Biochemist: The target is the F5/8 type C domain-containing protein from Palpitomonas bilix: MTDLAEASAGGSIVMATSSDPRHPPQNIIDGHENTFWLTTGLFPQEFIIAMPQTVKLSVVKTYTVNVKKLEFECCDGAQPVNFERVFEHVSTSDQGGKIQREVHKMTARQCKFLRFTITAAFDNFAAVHMIKVEGTPA

The starting design is a 94-residue minibinder: GVSEEILEELLEEVKEIIRKELGDVSEIEEELRELISRIPSASFAERERIVGDIKRAIFVLISSKGKQDLDVMALRDEIAELMISKGLLPPRSQ

This is the structural model for those sequences.
Amino acid sequence: MTDLAEASAGGSIVMATSSDPRHPPQNIIDGHENTFWLTTGLFPQEFIIAMPQTVKLSVVKTYTVNVKKLEFECCDGAQPVNFERVFEHVSTSDQGGKIQREVHKMTARQCKFLRFTITAAFDNFAAVHMIKVEGTPA
Amino acid sequence: GVSEEILEELLEEVKEIIRKELGDVSEIEEELRELISRIPSASFAERERIVGDIKRAIFVLISSKGKQDLDVMALRDEIAELMISKGLLPPRSQ
Repeated sequence: MTDLAEASAGGSIVMATSSDPRHPPQNIIDGHENTFWLTTGLFPQEFIIAMPQTVKLSVVKTYTVNVKKLEFECCDGAQPVNFERVFEHVSTSDQGGKIQREVHKMTARQCKFLRFTITAAFDNFAAVHMIKVEGTPA
Repeated sequence: GVSEEILEELLEEVKEIIRKELGDVSEIEEELRELISRIPSASFAERERIVGDIKRAIFVLISSKGKQDLDVMALRDEIAELMISKGLLPPRSQ
């Protein structure tokens, strides 16, 4: 299954609450695990990914650093509004500062826009290296 | 006040922590000096944020050298402990 959130597949970052010019939010979907979005400023921090089409989404994979609490919401309308909460993940360990690799399986649902919110971190910054999704075109 | 001697000691000790892991500190030295220079006028809460900013700078440096799997937790702990040992932060209570 093609990851429709990736930029090469037509995914785009339509909003992020902060941007470091050398580590911009577009790095989240560039297909490279060694690039990352680096937060600046206070939490919460969030970003929105737009997929090119609605996906019946069933798996979200996250590759992050320093994230303590992460919320995932999605919506399937034409605009990124009326988001519904899908899951919340609380990490008990910062993995020694290494990449936190998480697989979140979920009941399949229709998503066009993906909103991730970092509500807490283990320090005053966090990084998001990659978001990958799995599902079927709706 | 915070003496210039204490600030220079902190700078050199942070540089040594980085040099031990990465070999070269030249890319980060000016940023470290800038961050450390903010300490004298900072409250304890602001100093905690300065520690976080130092950790952030180190994370970026480690990442730029392709060493993202280094134990960053150990480095983060050492910086906070240095600040505490120099009286720049209160002792950890838990």

Where do they meet?

Structural biologist: Binder helix 3 lies against a hydrophobic patch of target F36, L38, V65, F125 and A127, bordered by D20, D123 and N124. Helix 4 and the loop before it meet the target's D94–K98 loop. Every structure and outcome here is computed, not measured.

Biochemist: What is the expected outcome of R56Q/V72I? Binder R56 forms a salt bridge with target D20, hydrogen-bonds to T39's backbone and packs against L38 and F125. V72 bonds backbone to backbone with target G96.

Structural biologist: Predicted binding is diminished, with no reliable pose. Losing the salt bridge might matter, but the substitutions aren't separated.

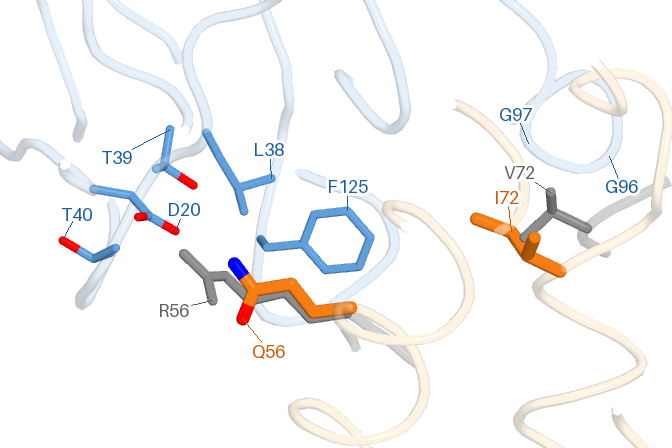
R56Q/V72I, with old side chains gray, new ones orange and target residues, including D20, L38 and G96, blue. These views use one predicted model apiece and draw its polar contacts as dashes; the text counts only contacts that most of the models share.

Biochemist: How would you tag G52Q/R56W? Besides replacing that arginine, it changes G52, which grazes target D123, N124 and F125.

Structural biologist: Worse, by prediction, and its placement is uncertain. Added bulk at either position could crowd the interface.

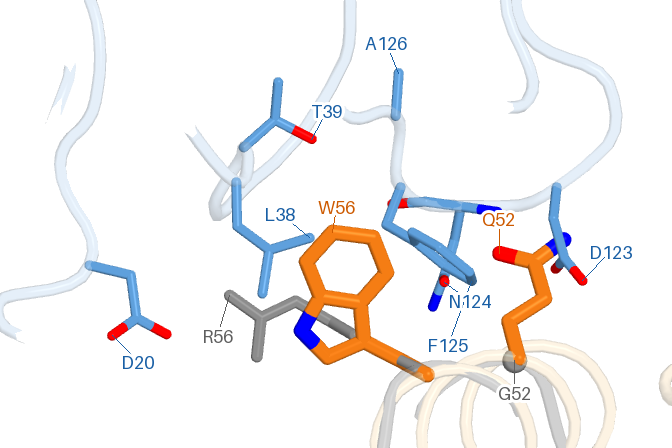
G52Q/R56W overlaid on the earlier pose, near target L38, D123 and F125.

Biochemist: Does R56I/L70I improve predicted binding? Binder L70 only brushes target G96 and K98.

Structural biologist: No, predicted binding worsens, without a dependable pose. Isoleucine can't make arginine's polar contacts, though L70I may contribute.

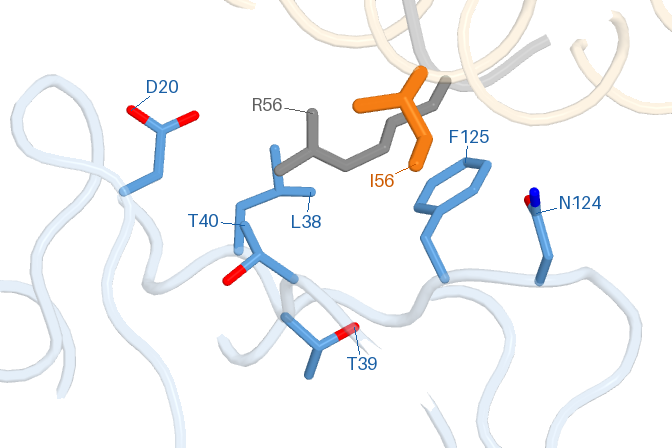
R56I near target D20, L38 and F125.

Biochemist: Would R49L/F59V/V72F be worth keeping? Binder R49 has a backbone hydrogen bond to target N124, and F59 touches all five patch residues.

Structural biologist: No, modelled binding declines and no clear complex emerges. Valine may underfill the patch, among other possible causes.

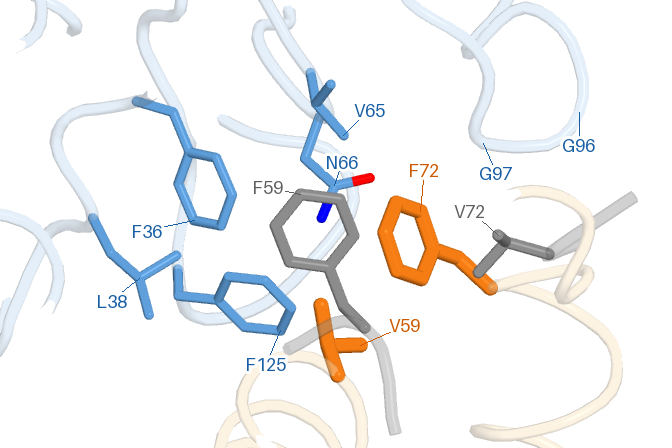
F59V and V72F near target F36, V65 and G96.

Biochemist: Good or bad: R56K/F59L, at the two binder residues covering target L38 and F125?

Structural biologist: Bad, in the prediction, with the pose unresolved. Charge and hydrophobicity are retained, so shape may matter.

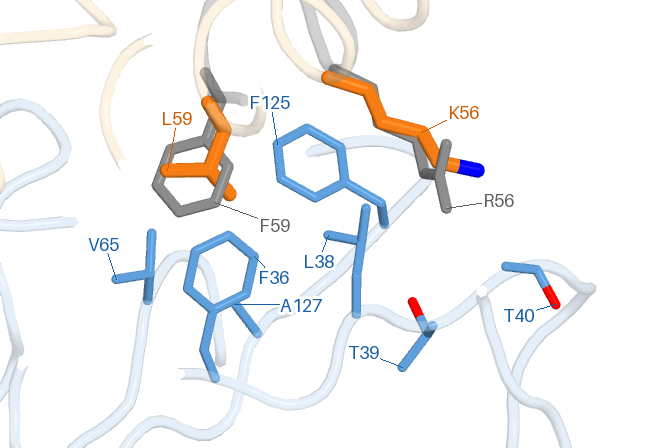
R56K/F59L near target L38, V65 and F125.

Biochemist: Does F59I/S63A outperform the current lead? Both original residues rest on target F36.

Structural biologist: It is predicted to underperform, with no trustworthy pose. Isoleucine may be a poor stand-in for a flat ring.

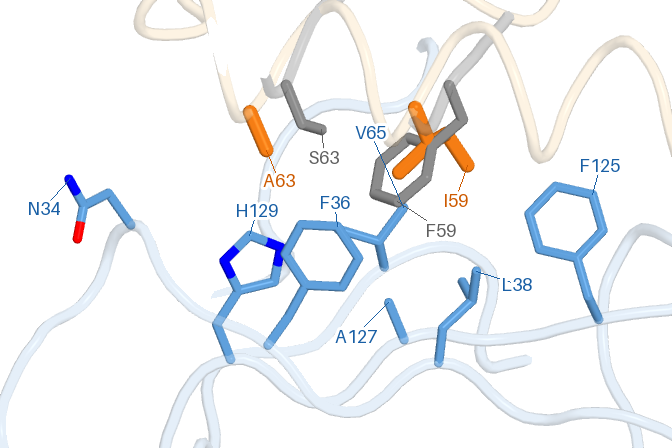
F59I/S63A near target F36, L38 and V65.

Biochemist: What do you expect from D53R/F59Y/S63Y? It changes that same pair, plus D53, which lightly touches target N124.

Structural biologist: Predicted binding is weaker. Without a settled pose, I can't distinguish the charge reversal's effect from that of the tyrosines.

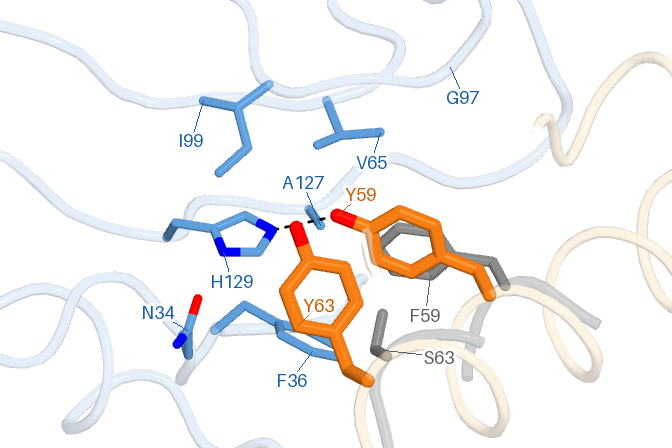
F59Y and S63Y near target N34, F36 and H129.

Biochemist: Better, worse or tie for K55N/R56Q/D69E? Binder K55 and R56 form salt bridges with target D123 and D20 respectively, while D69 skims K98.

Structural biologist: Far better, by prediction, and it becomes the current lead. N55 hydrogen-bonds to D123, Q56 still packs against L38 and F125, and E69 makes a backbone hydrogen bond to K98. Binder M73 also gains contact with target D94. Both salt bridges are evidently dispensable in this combination. R56Q also appeared in a losing variant, so its companions seem to matter.

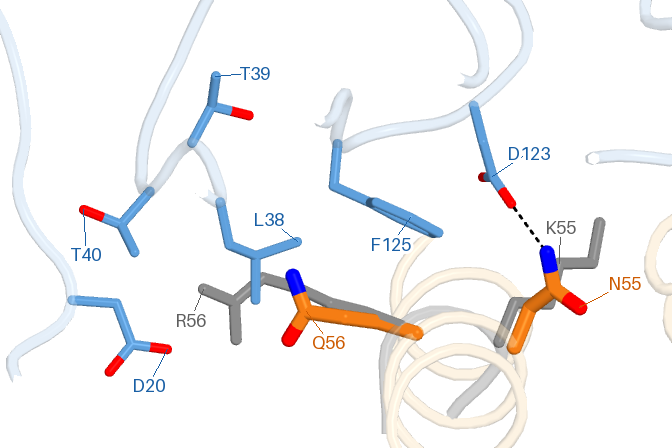
K55N and R56Q near target L38, D123 and F125.

Biochemist: Does G52A/E69L/R76I help? Binder G52 sits by target D123, E69 bonds to K98, and R76 packs and pairs charges with D123.

Structural biologist: No, predicted binding is far worse, with no reliable placement. Leaving D123 without its positive partner is one plausible cost.

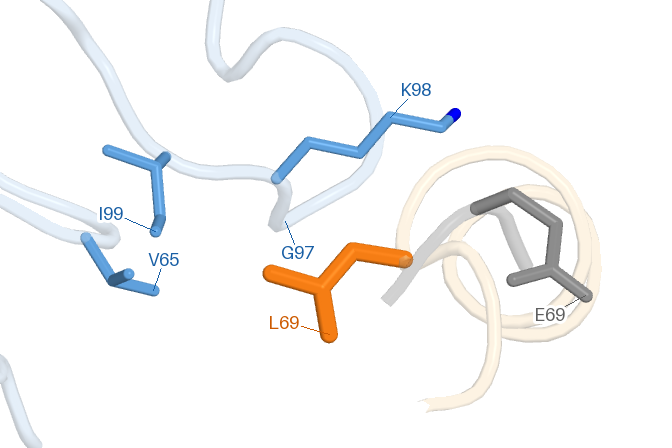
E69L overlaid on the earlier pose, near target G97 and K98.

Biochemist: Is R49Q/Q56I/E69D worth adopting? Binder R49 and E69 bond to target N124 and K98 respectively, and Q56 covers L38 and F125.

Structural biologist: No, expected binding falls sharply and the pose is uncertain. Both variants with I56 lose, so branching may fit poorly there, though neither isolates it.

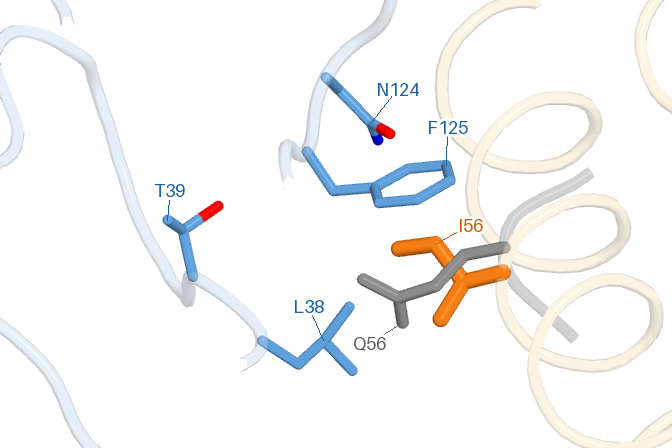
Q56I near target L38 and F125.

Biochemist: Is F59Y/E69D good or bad? Again, that's the ring on the patch and the residue bonded to target K98.

Structural biologist: Bad for predicted binding. Y59 hydrogen-bonds to target H129 and packs against it, F36, V65 and F125, but loses L38 and A127. D69 keeps the backbone bond, and binder V60 gains contact with target H23. The new bond may not repay the lost hydrophobic packing, although E69D could share the blame.

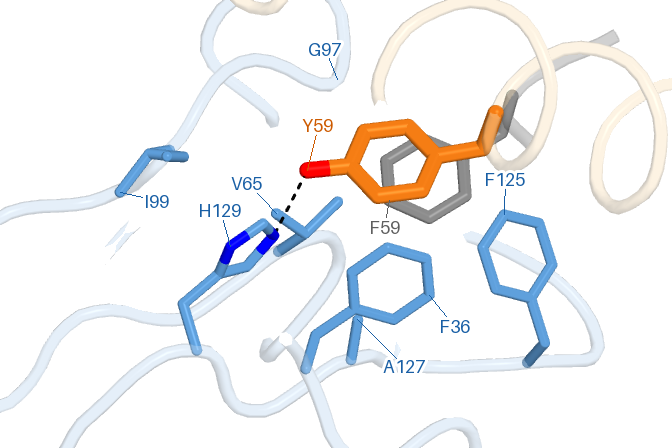
F59Y near target F36, A127 and H129.

Biochemist: Does Q56S/F59M/R76N beat the current lead? Binder Q56 and F59 cover the patch, and R76 holds target D123.

Structural biologist: It falls far short in the prediction, with no convincing pose. Less packing and a missing salt bridge could both contribute.

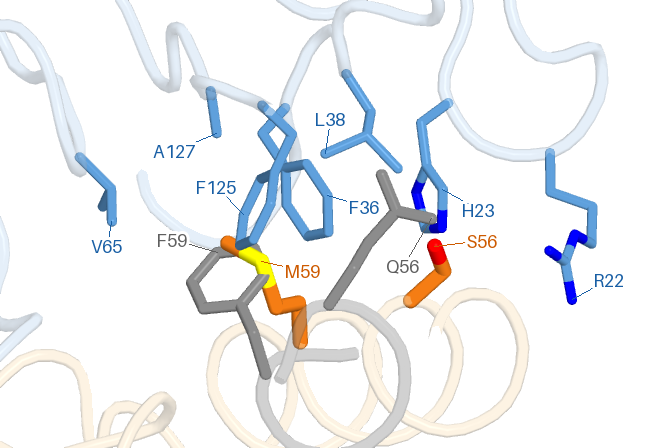
Q56S and F59M near target F36, L38 and F125.

Biochemist: What is the outlook for G52R/D71Q/M73H? Binder G52 grazes target D123 to F125, D71 brushes G96 and K98, and M73 lies against D94 and G96.

Structural biologist: Modelled binding is much weaker, and the pose is undetermined. Arginine may not fit where glycine sat, or histidine may pack less readily than flexible methionine.

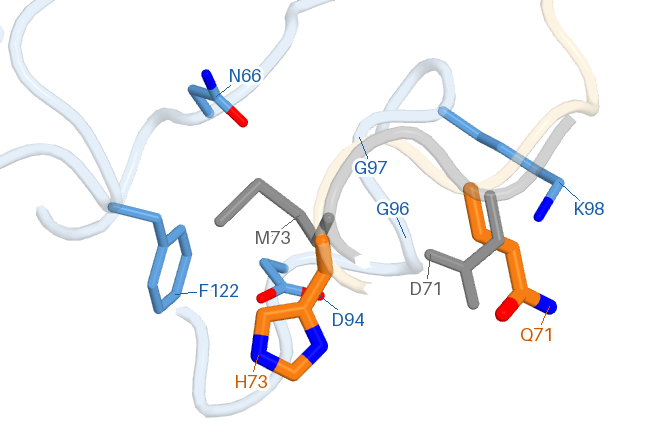
D71Q and M73H overlaid on the earlier pose, near target D94, G96 and K98.

Biochemist: How would you tag D71N/V72I? Binder D71 has only those light contacts, and V72 has its backbone bond to target G96.

Structural biologist: Better, as modelled, making it the current lead. N71 packs against G96, I72 keeps the bond and reaches G97, and binder M73 adds a backbone bond to G96. A closer fit to this loop may explain it, since glycines leave their backbone accessible. Like R56Q, V72I has now appeared in both a loser and a winner.

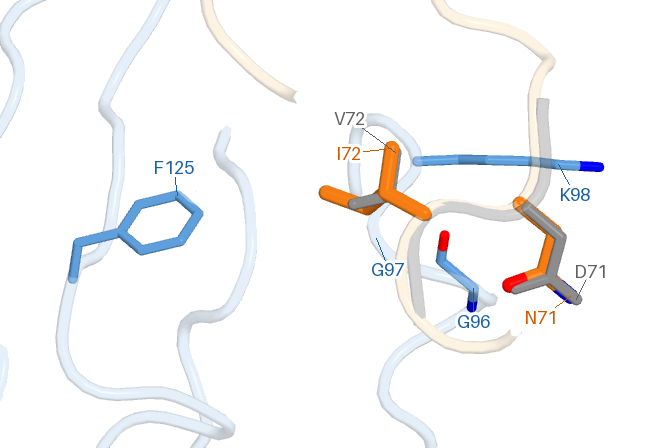
D71N/V72I near target G96, G97 and K98.

Biochemist: Does R38E/S41E/I72T improve predicted binding? Binder R38 and S41, on helix 2, have no lasting target contact, while I72 touches target G96 and G97.

Structural biologist: Yes, predicted binding improves, and this becomes the current lead. T72 keeps the backbone bond and adds another hydrogen bond to G96's backbone, while binder N55 gains packing with target F125. Threonine's hydroxyl may suit that exposed backbone. Neither glutamate makes steady contact, so contacts can't explain any part they play.

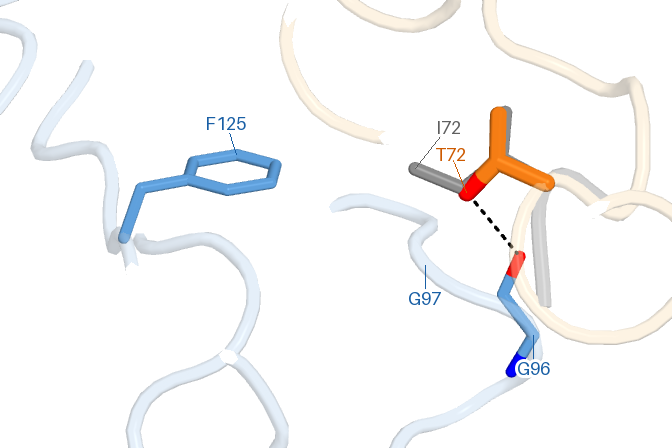
I72T near target G96, G97 and F125.

Biochemist: Would you keep G52H/E69D? Binder G52 still skirts target D123 and N124, and E69 bonds to K98.

Structural biologist: No, computed binding drops steeply, with no secure pose. D69 allowed a pose earlier, so I suspect crowding by histidine.

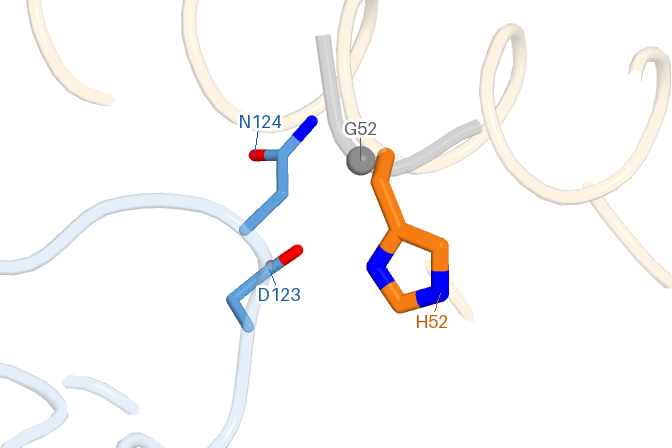
G52H near target D123 and N124.

Biochemist: Good or bad: D53L/F59A/V60I? Binder D53 now hydrogen-bonds to target N124, F59 covers the patch, and V60 grazes H23 and L38.

Structural biologist: Very bad, by prediction, with no credible pose. Alanine gives up the ring and leucine can't supply a side-chain hydrogen bond, and either could hurt.

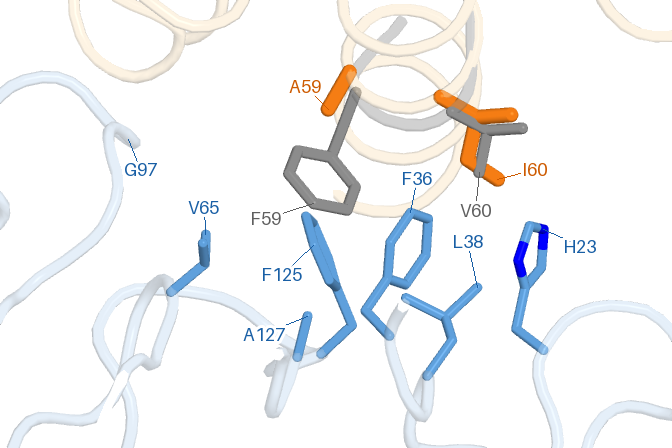
F59A and V60I overlaid on the earlier pose, near target H23, F36 and L38.

Biochemist: Which design is best overall?

Structural biologist: The one carrying R38E/S41E/K55N/R56Q/D69E/D71N/V72T. It has a confidently modelled interface and is predicted to bind far better than the start: GVSEEILEELLEEVKEIIRKELGDVSEIEEELRELISEIPEASFAERERIVGDINQAIFVLISSKGKQELNTMALRDEIAELMISKGLLPPRSQ

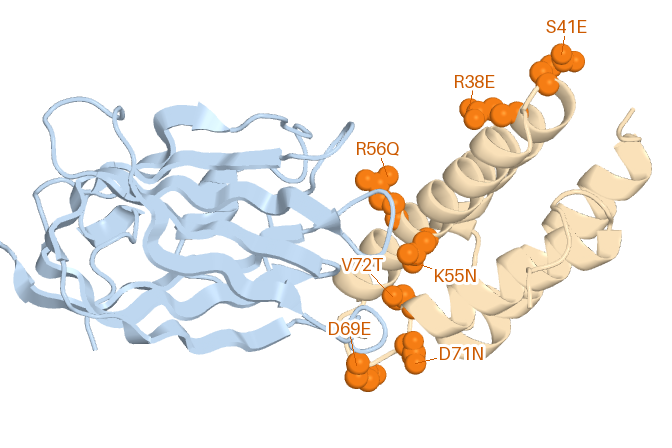
The final complex, with the target pale blue, the binder pale orange and side chains that differ from the start as orange spheres.

Biochemist: So what does this target want from a binder?

Structural biologist: The predictions favor phenylalanine at binder position 59 on the hydrophobic patch, flanked by Q56 against target L38 and F125 and a small S63 against F36. Along the polar edge, they favor neutral N55 and positive R76 at target D123, with R49 and D53 bonding to N124. At the target's D94–K98 loop, they favor close packing and backbone hydrogen bonds, supplied by E69, N71, T72 and M73.

They argue against replacing F59, enlarging G52, removing R76's charge or swapping out E69, since every variant doing so loses. Substitutions always came in groups, though, so these preferences for individual positions remain inferences.